Scientist: Which surface of our target, a plasmid stabilization system protein from Pseudomonadota, does this nanobody cover? Here are the sequences.

Target: MTRVRILEQAAEEAIEAAAWYECERPGLGAEFAQAIEAALDLLEEEIVPLTNLPGQAGREGAKRLVLSRFPYDIIVRQQPEELIVIAVAHHSRRPGYWRKRLRT

Starting nanobody: QVQLQESGGGLVQAGGSLRLSCAASGSISSINYMGWYRQAPGKEREFVAAIYKSGSIDYRDSVKGRFTISRDNAKNTVYLQMNSLKPEDTAVYYCAALTIKDDSVEWYWGQGTQVTVSS

This is the structural model for those sequences.
Amino acid sequence: MTRVRILEQAAEEAIEAAAWYECERPGLGAEFAQAIEAALDLLEEEIVPLTNLPGQAGREGAKRLVLSRFPYDIIVRQQPEELIVIAVAHHSRRPGYWRKRLRT
Amino acid sequence: QVQLQESGGGLVQAGGSLRLSCAASGSISSINYMGWYRQAPGKEREFVAAIYKSGSIDYRDSVKGRFTISRDNAKNTVYLQMNSLKPEDTAVYYCAALTIKDDSVEWYWGQGTQVTVSS
């Protein structure tokens, strides 16, 4: 079991997404929040397959978890004692917009 | 845990005003979003207005210019000033909060307050 921590910028992205989905349909924001929580639990248990990202981001330790049912990726930075969630990224966002968060 | 208590609902004539309040208590430091939703009989619950921890604000289009959301951080209270009320604004108004922690994202809802706008 590993500690999972969320950067404030990633937390803001998750909140904005959940709020957006709740505006689209009552209860959908709660489903999104539950999907995020389930993904974080899987990260903490270290049993989820993480995909190495290509290029320099991957060399800097960035990995991703694809969120089921929603067009989002959870971007994590691997550290010796923890995983840090650095982005909750919609698939339409520019690839790698979160790269500066790898060094914080 | 977060608890939300709404107040300020009631009966008002069309064209009138009401101010709703939502006081938050408990683990309030984790609240990243507070907002108002409403549900009329036979309808789905719908978004009305929200304010983010950052201070950003969103409104449903049909209430822009008539409703104003605001926050008093000292009291951990969010307000909805509703002006130029119309019969179609009649609904139960619910306060909502969305929290985030290192390993969870959670919604909290109040019990609701009735707003009735008569012609």

Colleague: It covers mainly two helical stretches, from A11 to C23 and from G29 to E44, along with the loop between them and a strand near the target's N terminus. Numbering runs sequentially along each chain, without an antibody scheme. All the structures and binding changes we discuss are computational predictions, not experimental observations.

Scientist: Take the starting nanobody as the baseline. What does the swap T99F do in its CDR3?

Colleague: Computed binding goes down sharply. T99 only grazes target I15, yet with phenylalanine the nanobody has no reliable placement on the target. So light a contact doesn't explain the loss, though the loop may lack room for a large ring.

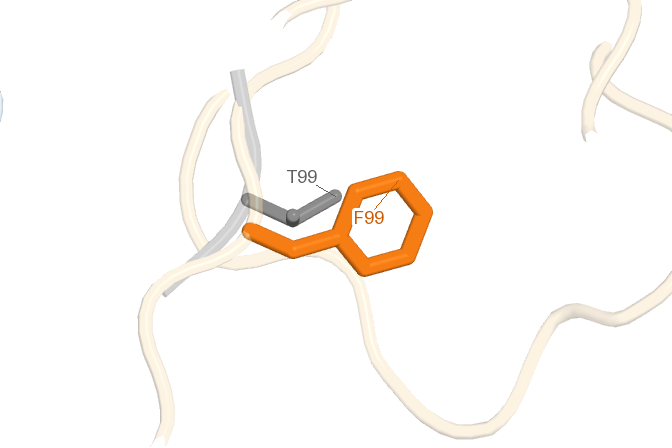
T99F is shown with no target residue near enough to draw; close-ups use gray for the old side chain, orange for the new and blue for the target. Dashes in these pictures mark polar contacts in a single prediction; the text goes by what most predictions agree on, which may be fewer bonds.

Scientist: What about W107Q, further along CDR3?

Colleague: It is predicted to be strongly deleterious. W107 lies against target A18, A19, E22, G29 and A30 and hydrogen-bonds to the backbone of G29. The glutamine candidate can't be positioned with confidence. Alanine and glycine leave room for a broad ring, and a flexible polar chain probably covers them poorly.

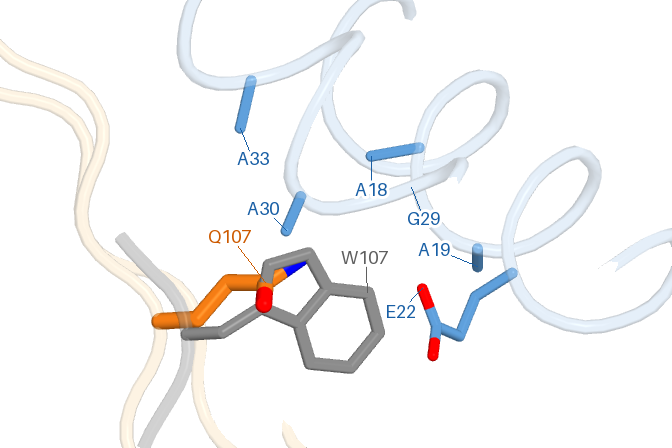
W107Q is shown with target A18, A19, E22, G29, A30 and A33.

Scientist: How does Y52L fare in CDR2?

Colleague: The modelled interaction gets much weaker. Y52 rests on target I15 and E16, while leucine yields no dependable complex. Leucine is hydrophobic too, so that property alone seems insufficient here.

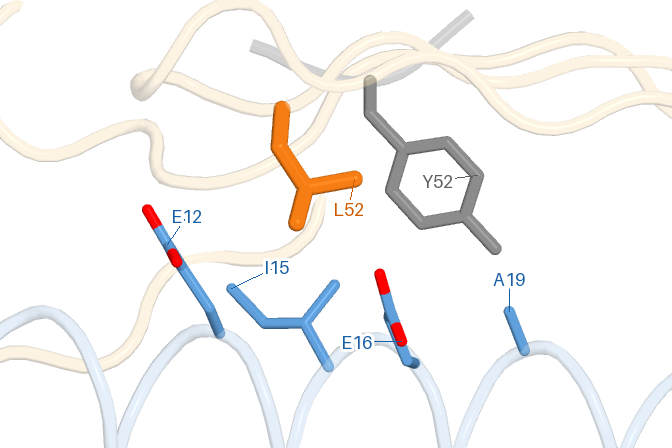
Y52L appears beside target E12, I15, E16 and A19.

Scientist: And Y52H, which keeps a ring?

Colleague: That is computed to be highly unfavorable, and the binding arrangement is uncertain. Histidine is smaller and more polar, so it may not reproduce tyrosine's fit over target I15 and E16.

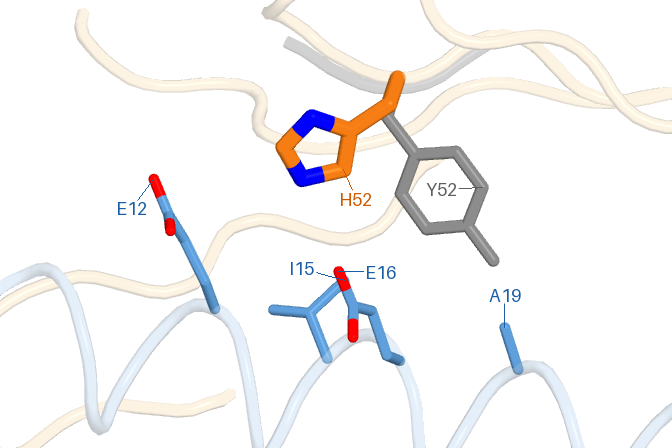
Y52H is laid onto the baseline's pose near target E12, I15, E16 and A19.

Scientist: Back in CDR3, what happens with W107I?

Colleague: Computed binding falls steeply, and no trustworthy pose emerges. Isoleucine is nonpolar, but it lacks both the flat face that tryptophan spreads between the target helices and a side-chain donor for the backbone of target G29. Either loss could matter.

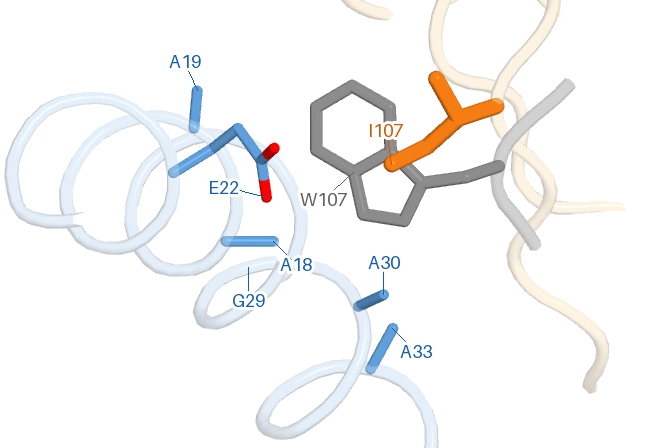
W107I is drawn among target A18, A19, E22, G29, A30 and A33.

Scientist: E106K reverses a charge in CDR3. What follows?

Colleague: The swap is predicted to be beneficial, and this candidate becomes the baseline. E106 puts a negative charge close to target E37, which is also negative. Lysine only brushes E37 in this structure, so relief of repulsion is a likelier reason than a tight ion pair. Binder L98 also gains contact with target A19.

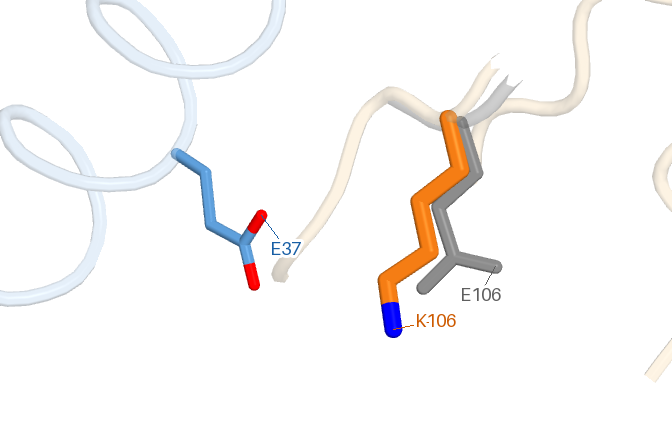
E106K is shown next to target E37.

Scientist: With K106 in place, what does K101W do in the same loop?

Colleague: It is predicted to be neutral, so K101 stays. The lysine hardly reaches target I6, and tryptophan makes no lasting contact with the target. A large hydrophobic group seems to add little without a surface to lie on.

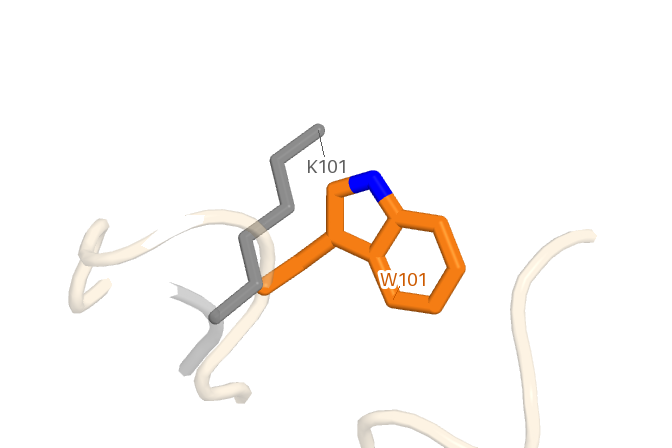
K101W is shown with no target residue close enough to draw.

Scientist: What about Y33A in CDR1?

Colleague: The modelled interaction becomes far weaker. Y33 sits against target I15 and A19, and the alanine candidate has no well-defined placement. A methyl group presumably leaves most of that helical patch uncovered.

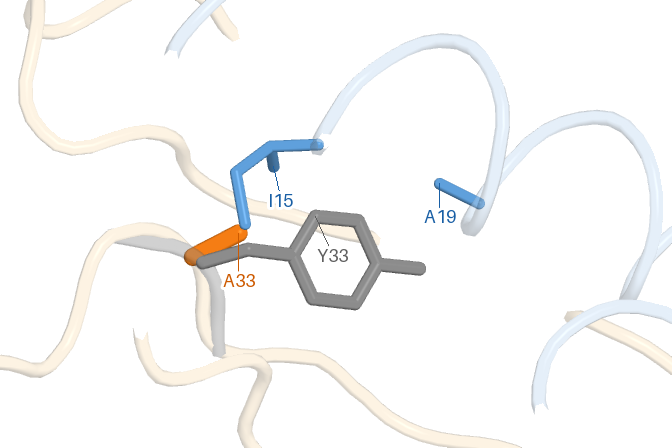
Y33A is overlaid on the baseline's pose with target I15 and A19.

Scientist: And Y33F, which removes only the hydroxyl?

Colleague: It too is computed to be very unfavorable, with no reliable bound arrangement. Phenylalanine could in principle cover target I15 and A19, so the contacts don't explain this. The hydroxyl may help organize the nanobody's own loops, but that is a guess.

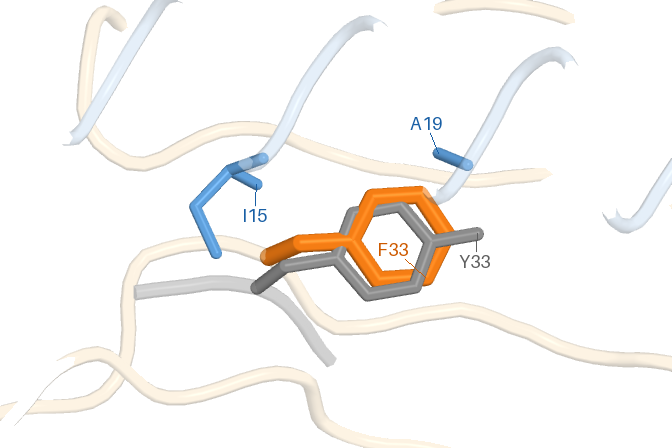
Y33F appears alongside target I15 and A19.

Scientist: How does D103L in CDR3 compare with the baseline?

Colleague: Computed binding goes up, and L103 joins K106 in the baseline. D103 sits near the like charge of target E44, whereas leucine nestles against target I6, I36, L40 and V85. The swap plausibly both removes repulsion and buries nonpolar surface. The gain comes even though binder I100 loses contact with target I6, and binder V105 with target I36.

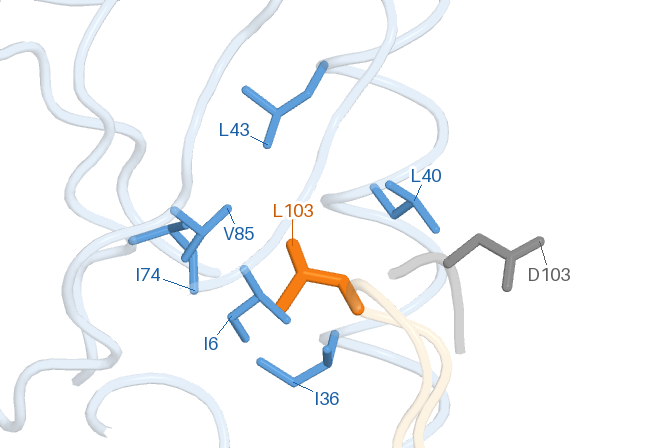
D103L is shown with the old binder laid onto the new pose, amid target I6, I36, L40, L43, I74 and V85.

Scientist: What does D102N do next door?

Colleague: Computed binding stays about level, and the baseline keeps D102. Aspartate skims target V4, R5 and I6, and asparagine skims V4 and L40. Neither engages much, which may be why removing this charge matters so little.

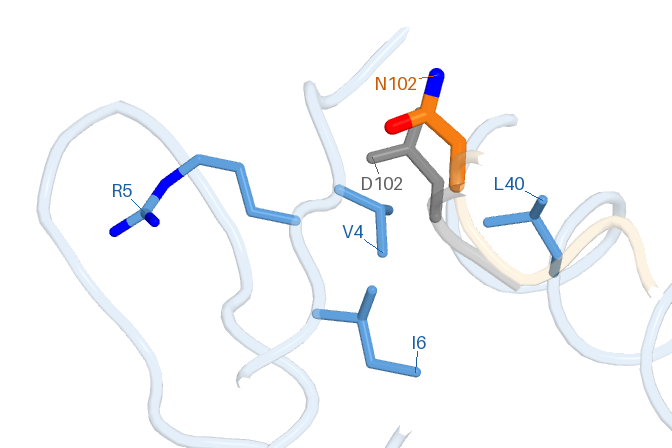
D102N is drawn with target V4, R5, I6 and L40.

Scientist: Suppose position 103 takes a small polar residue, with L103S?

Colleague: That is predicted to be deleterious, so leucine stays. Serine keeps contact with target L40 and hydrogen-bonds to target E44, but gives up I6, I36 and V85. Elsewhere, binder V105 regains target I36 and binder L98 loses target A19. Since serine is also uncharged, leucine's nonpolar bulk appears to contribute beyond simply removing an acid.

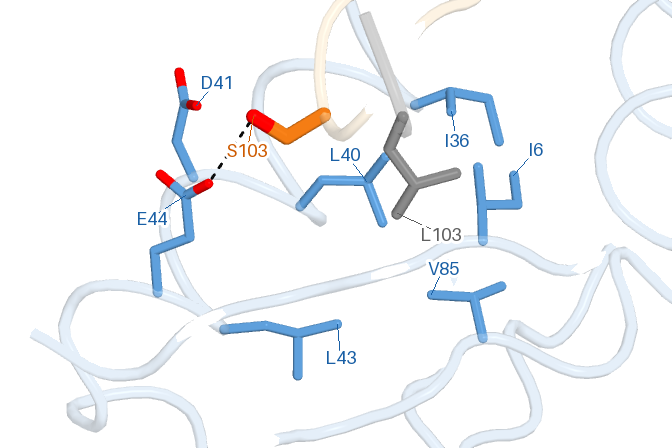
L103S is shown among target I6, I36, L40, D41, L43, E44 and V85.

Scientist: What is the result of Y52D in CDR2?

Colleague: Computed binding drops a long way, and the complex can't be modelled with confidence. Aspartate removes the ring that covers target I15 and E16 and could repel E16. Leucine and histidine also do badly, so losing tyrosine's particular fit is the simpler inference.

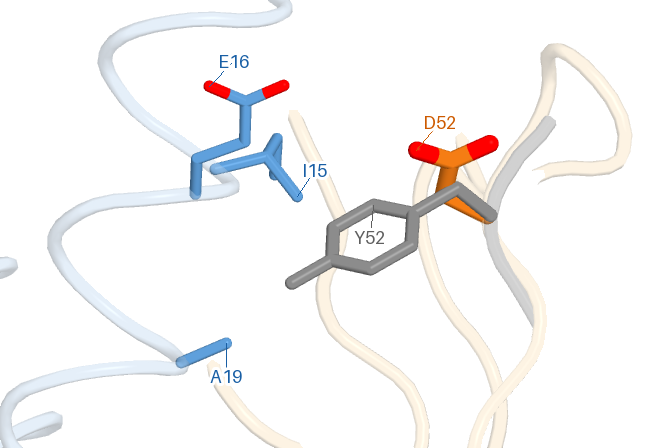
Y52D is placed on the baseline's pose beside target I15, E16 and A19.

Scientist: And S104N in CDR3?

Colleague: The modelled interaction is essentially unchanged, so S104 remains. Serine lightly touches target E37 and L40, and asparagine just grazes L40. A salt bridge that binder K106 makes with target E37 in the current baseline disappears without evident cost, which fits the idea that K106 helps mainly by replacing an acid.

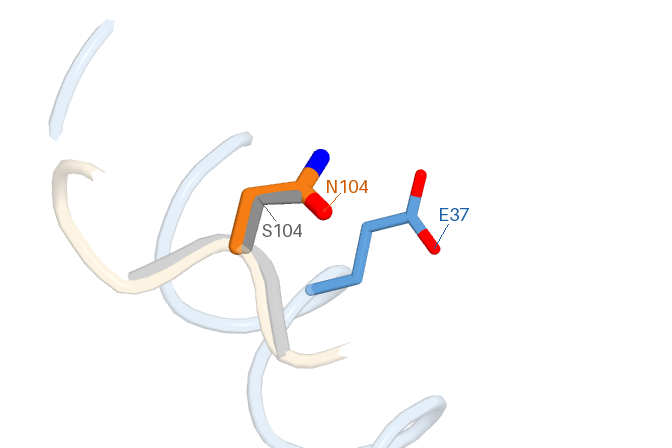
S104N appears next to target E37.

Scientist: How about L98Q, near the start of CDR3?

Colleague: It is computed to be strongly unfavorable. In the baseline, L98 leans on target I15, A18 and A19, while glutamine leaves the nanobody's position unresolved. That patch is nonpolar, and burying an amide there would probably leave its hydrogen-bonding groups unsatisfied.

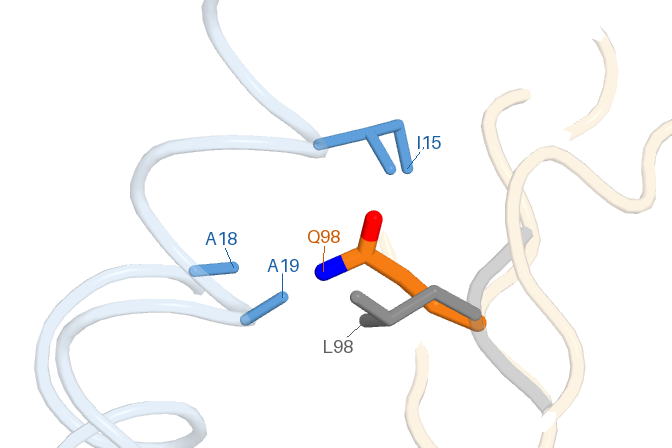
L98Q is superimposed on the baseline's pose with target I15, A18 and A19.

Scientist: What does D102P do to that loop?

Colleague: The modelled interaction gets weaker. Proline makes only glancing contact with target V4 and L40, much as aspartate does with V4, R5 and I6. Its neighbors change more: binder L103 loses target I6, I36 and V85 while gaining target E44, and binder V105 picks up target I36. Because asparagine is tolerated here, proline's backbone constraint is a likelier cause than the lost charge.

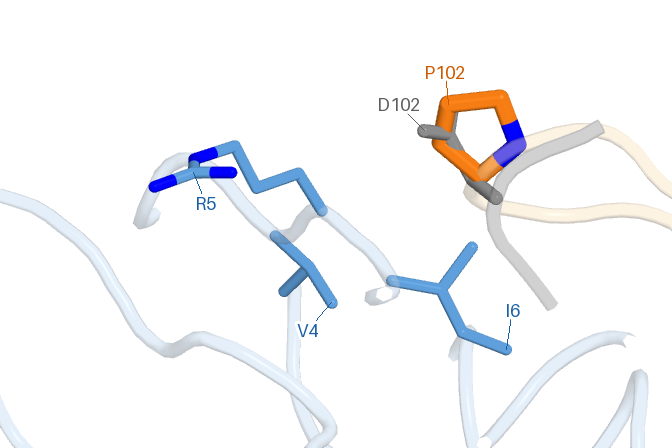
D102P is shown beside target V4, R5 and I6.

Scientist: What happens with W107V?

Colleague: The swap is predicted to be severely deleterious, with no credible pose. Valine is probably too short to span from target A18 and A19 across to G29 and A30 as tryptophan does.

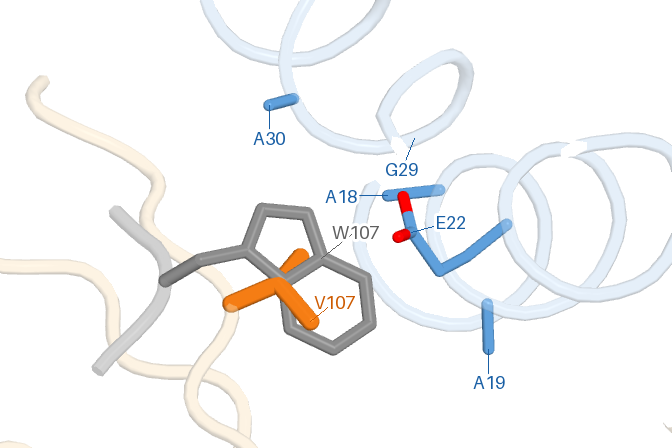
W107V is drawn with target A18, A19, E22, G29 and A30.

Scientist: And W107T, which offers a hydroxyl?

Colleague: Computed binding again goes far down, and the placement is unreliable. Threonine can donate a hydrogen bond, but is unlikely to reach target G29 as tryptophan does. Polar and nonpolar replacements both fare poorly, which points to the size and shape of the indole ring.

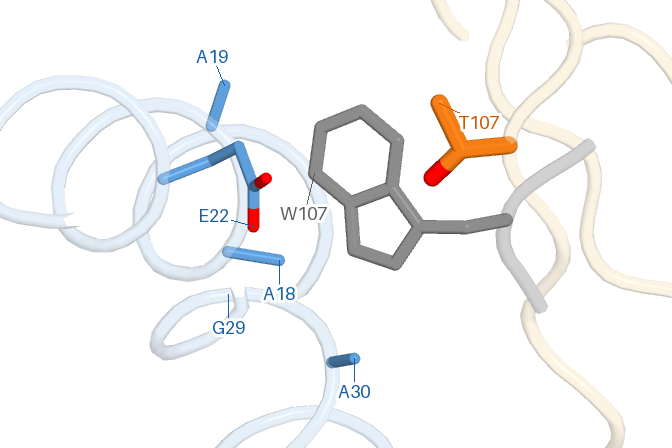
W107T appears among target A18, A19, E22, G29 and A30.

Scientist: What does V105M do in CDR3?

Colleague: The modelled interaction gets stronger, and the swap is carried forward. In the baseline, valine rests only on target A33, while methionine reaches A14, I15, A33 and I36. Its longer, flexible chain seems to fill nonpolar space between the helices. Binder L103 also trades target I36 for V4 and E44, binder S104 gains a hydrogen bond to target E37, and binder L98 loses target A18 and A19, so the benefit may include a wider adjustment.

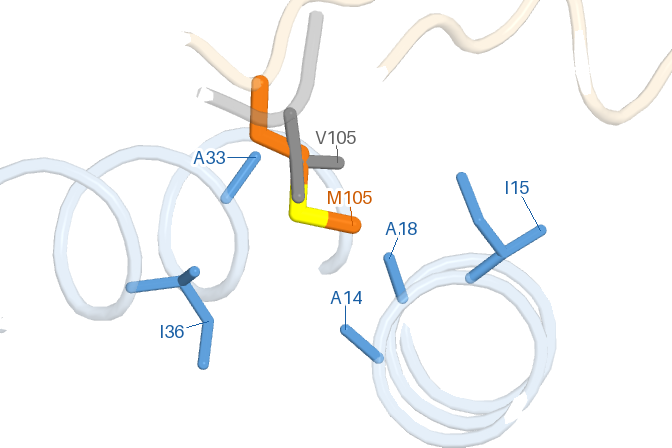
V105M is shown with target A14, I15, A18, A33 and I36.

Scientist: Which candidate is best overall?

Colleague: The one combining E106K, D103L and V105M. Its computed binding is far better than the starting nanobody's, and its interface is predicted with confidence.

Its sequence is: QVQLQESGGGLVQAGGSLRLSCAASGSISSINYMGWYRQAPGKEREFVAAIYKSGSIDYRDSVKGRFTISRDNAKNTVYLQMNSLKPEDTAVYYCAALTIKDLSMKWYWGQGTQVTVSS

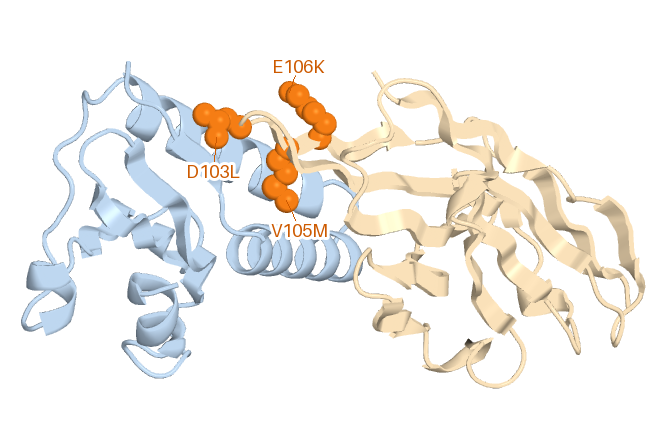
The whole final complex shows the target in pale blue, the binder in pale orange and the side chains changed by D103L, V105M and E106K as orange spheres.

Scientist: So what does this target want from a binder?

Colleague: The predictions favor aromatic and nonpolar cover for its helices. That means tryptophan at binder position 107, over the small residues around target G29, and tyrosines at 33 and 52 with leucine at 98, gathered around target I15. They also favor methionine at 105 to reach between the helices, leucine at 103 for the nonpolar patch around target L40, and lysine over glutamate at 106, beside target E37.

Binder N32 and I100 add packing, and the framework covers target E22, C23 and P26, with a salt bridge from binder R45 to E22, though no swap tests these contacts. Binder positions 101, 102 and 104 each tolerate a swap without predicted gain.

The predictions argue against acids at binder positions 103 and 106, which face acidic target residues, and against serine at 103, proline at 102 and phenylalanine at 99. They also strongly disfavor making L98 polar or trimming the aromatic side chains at 33, 52 and 107, even by as little as the hydroxyl of Y33.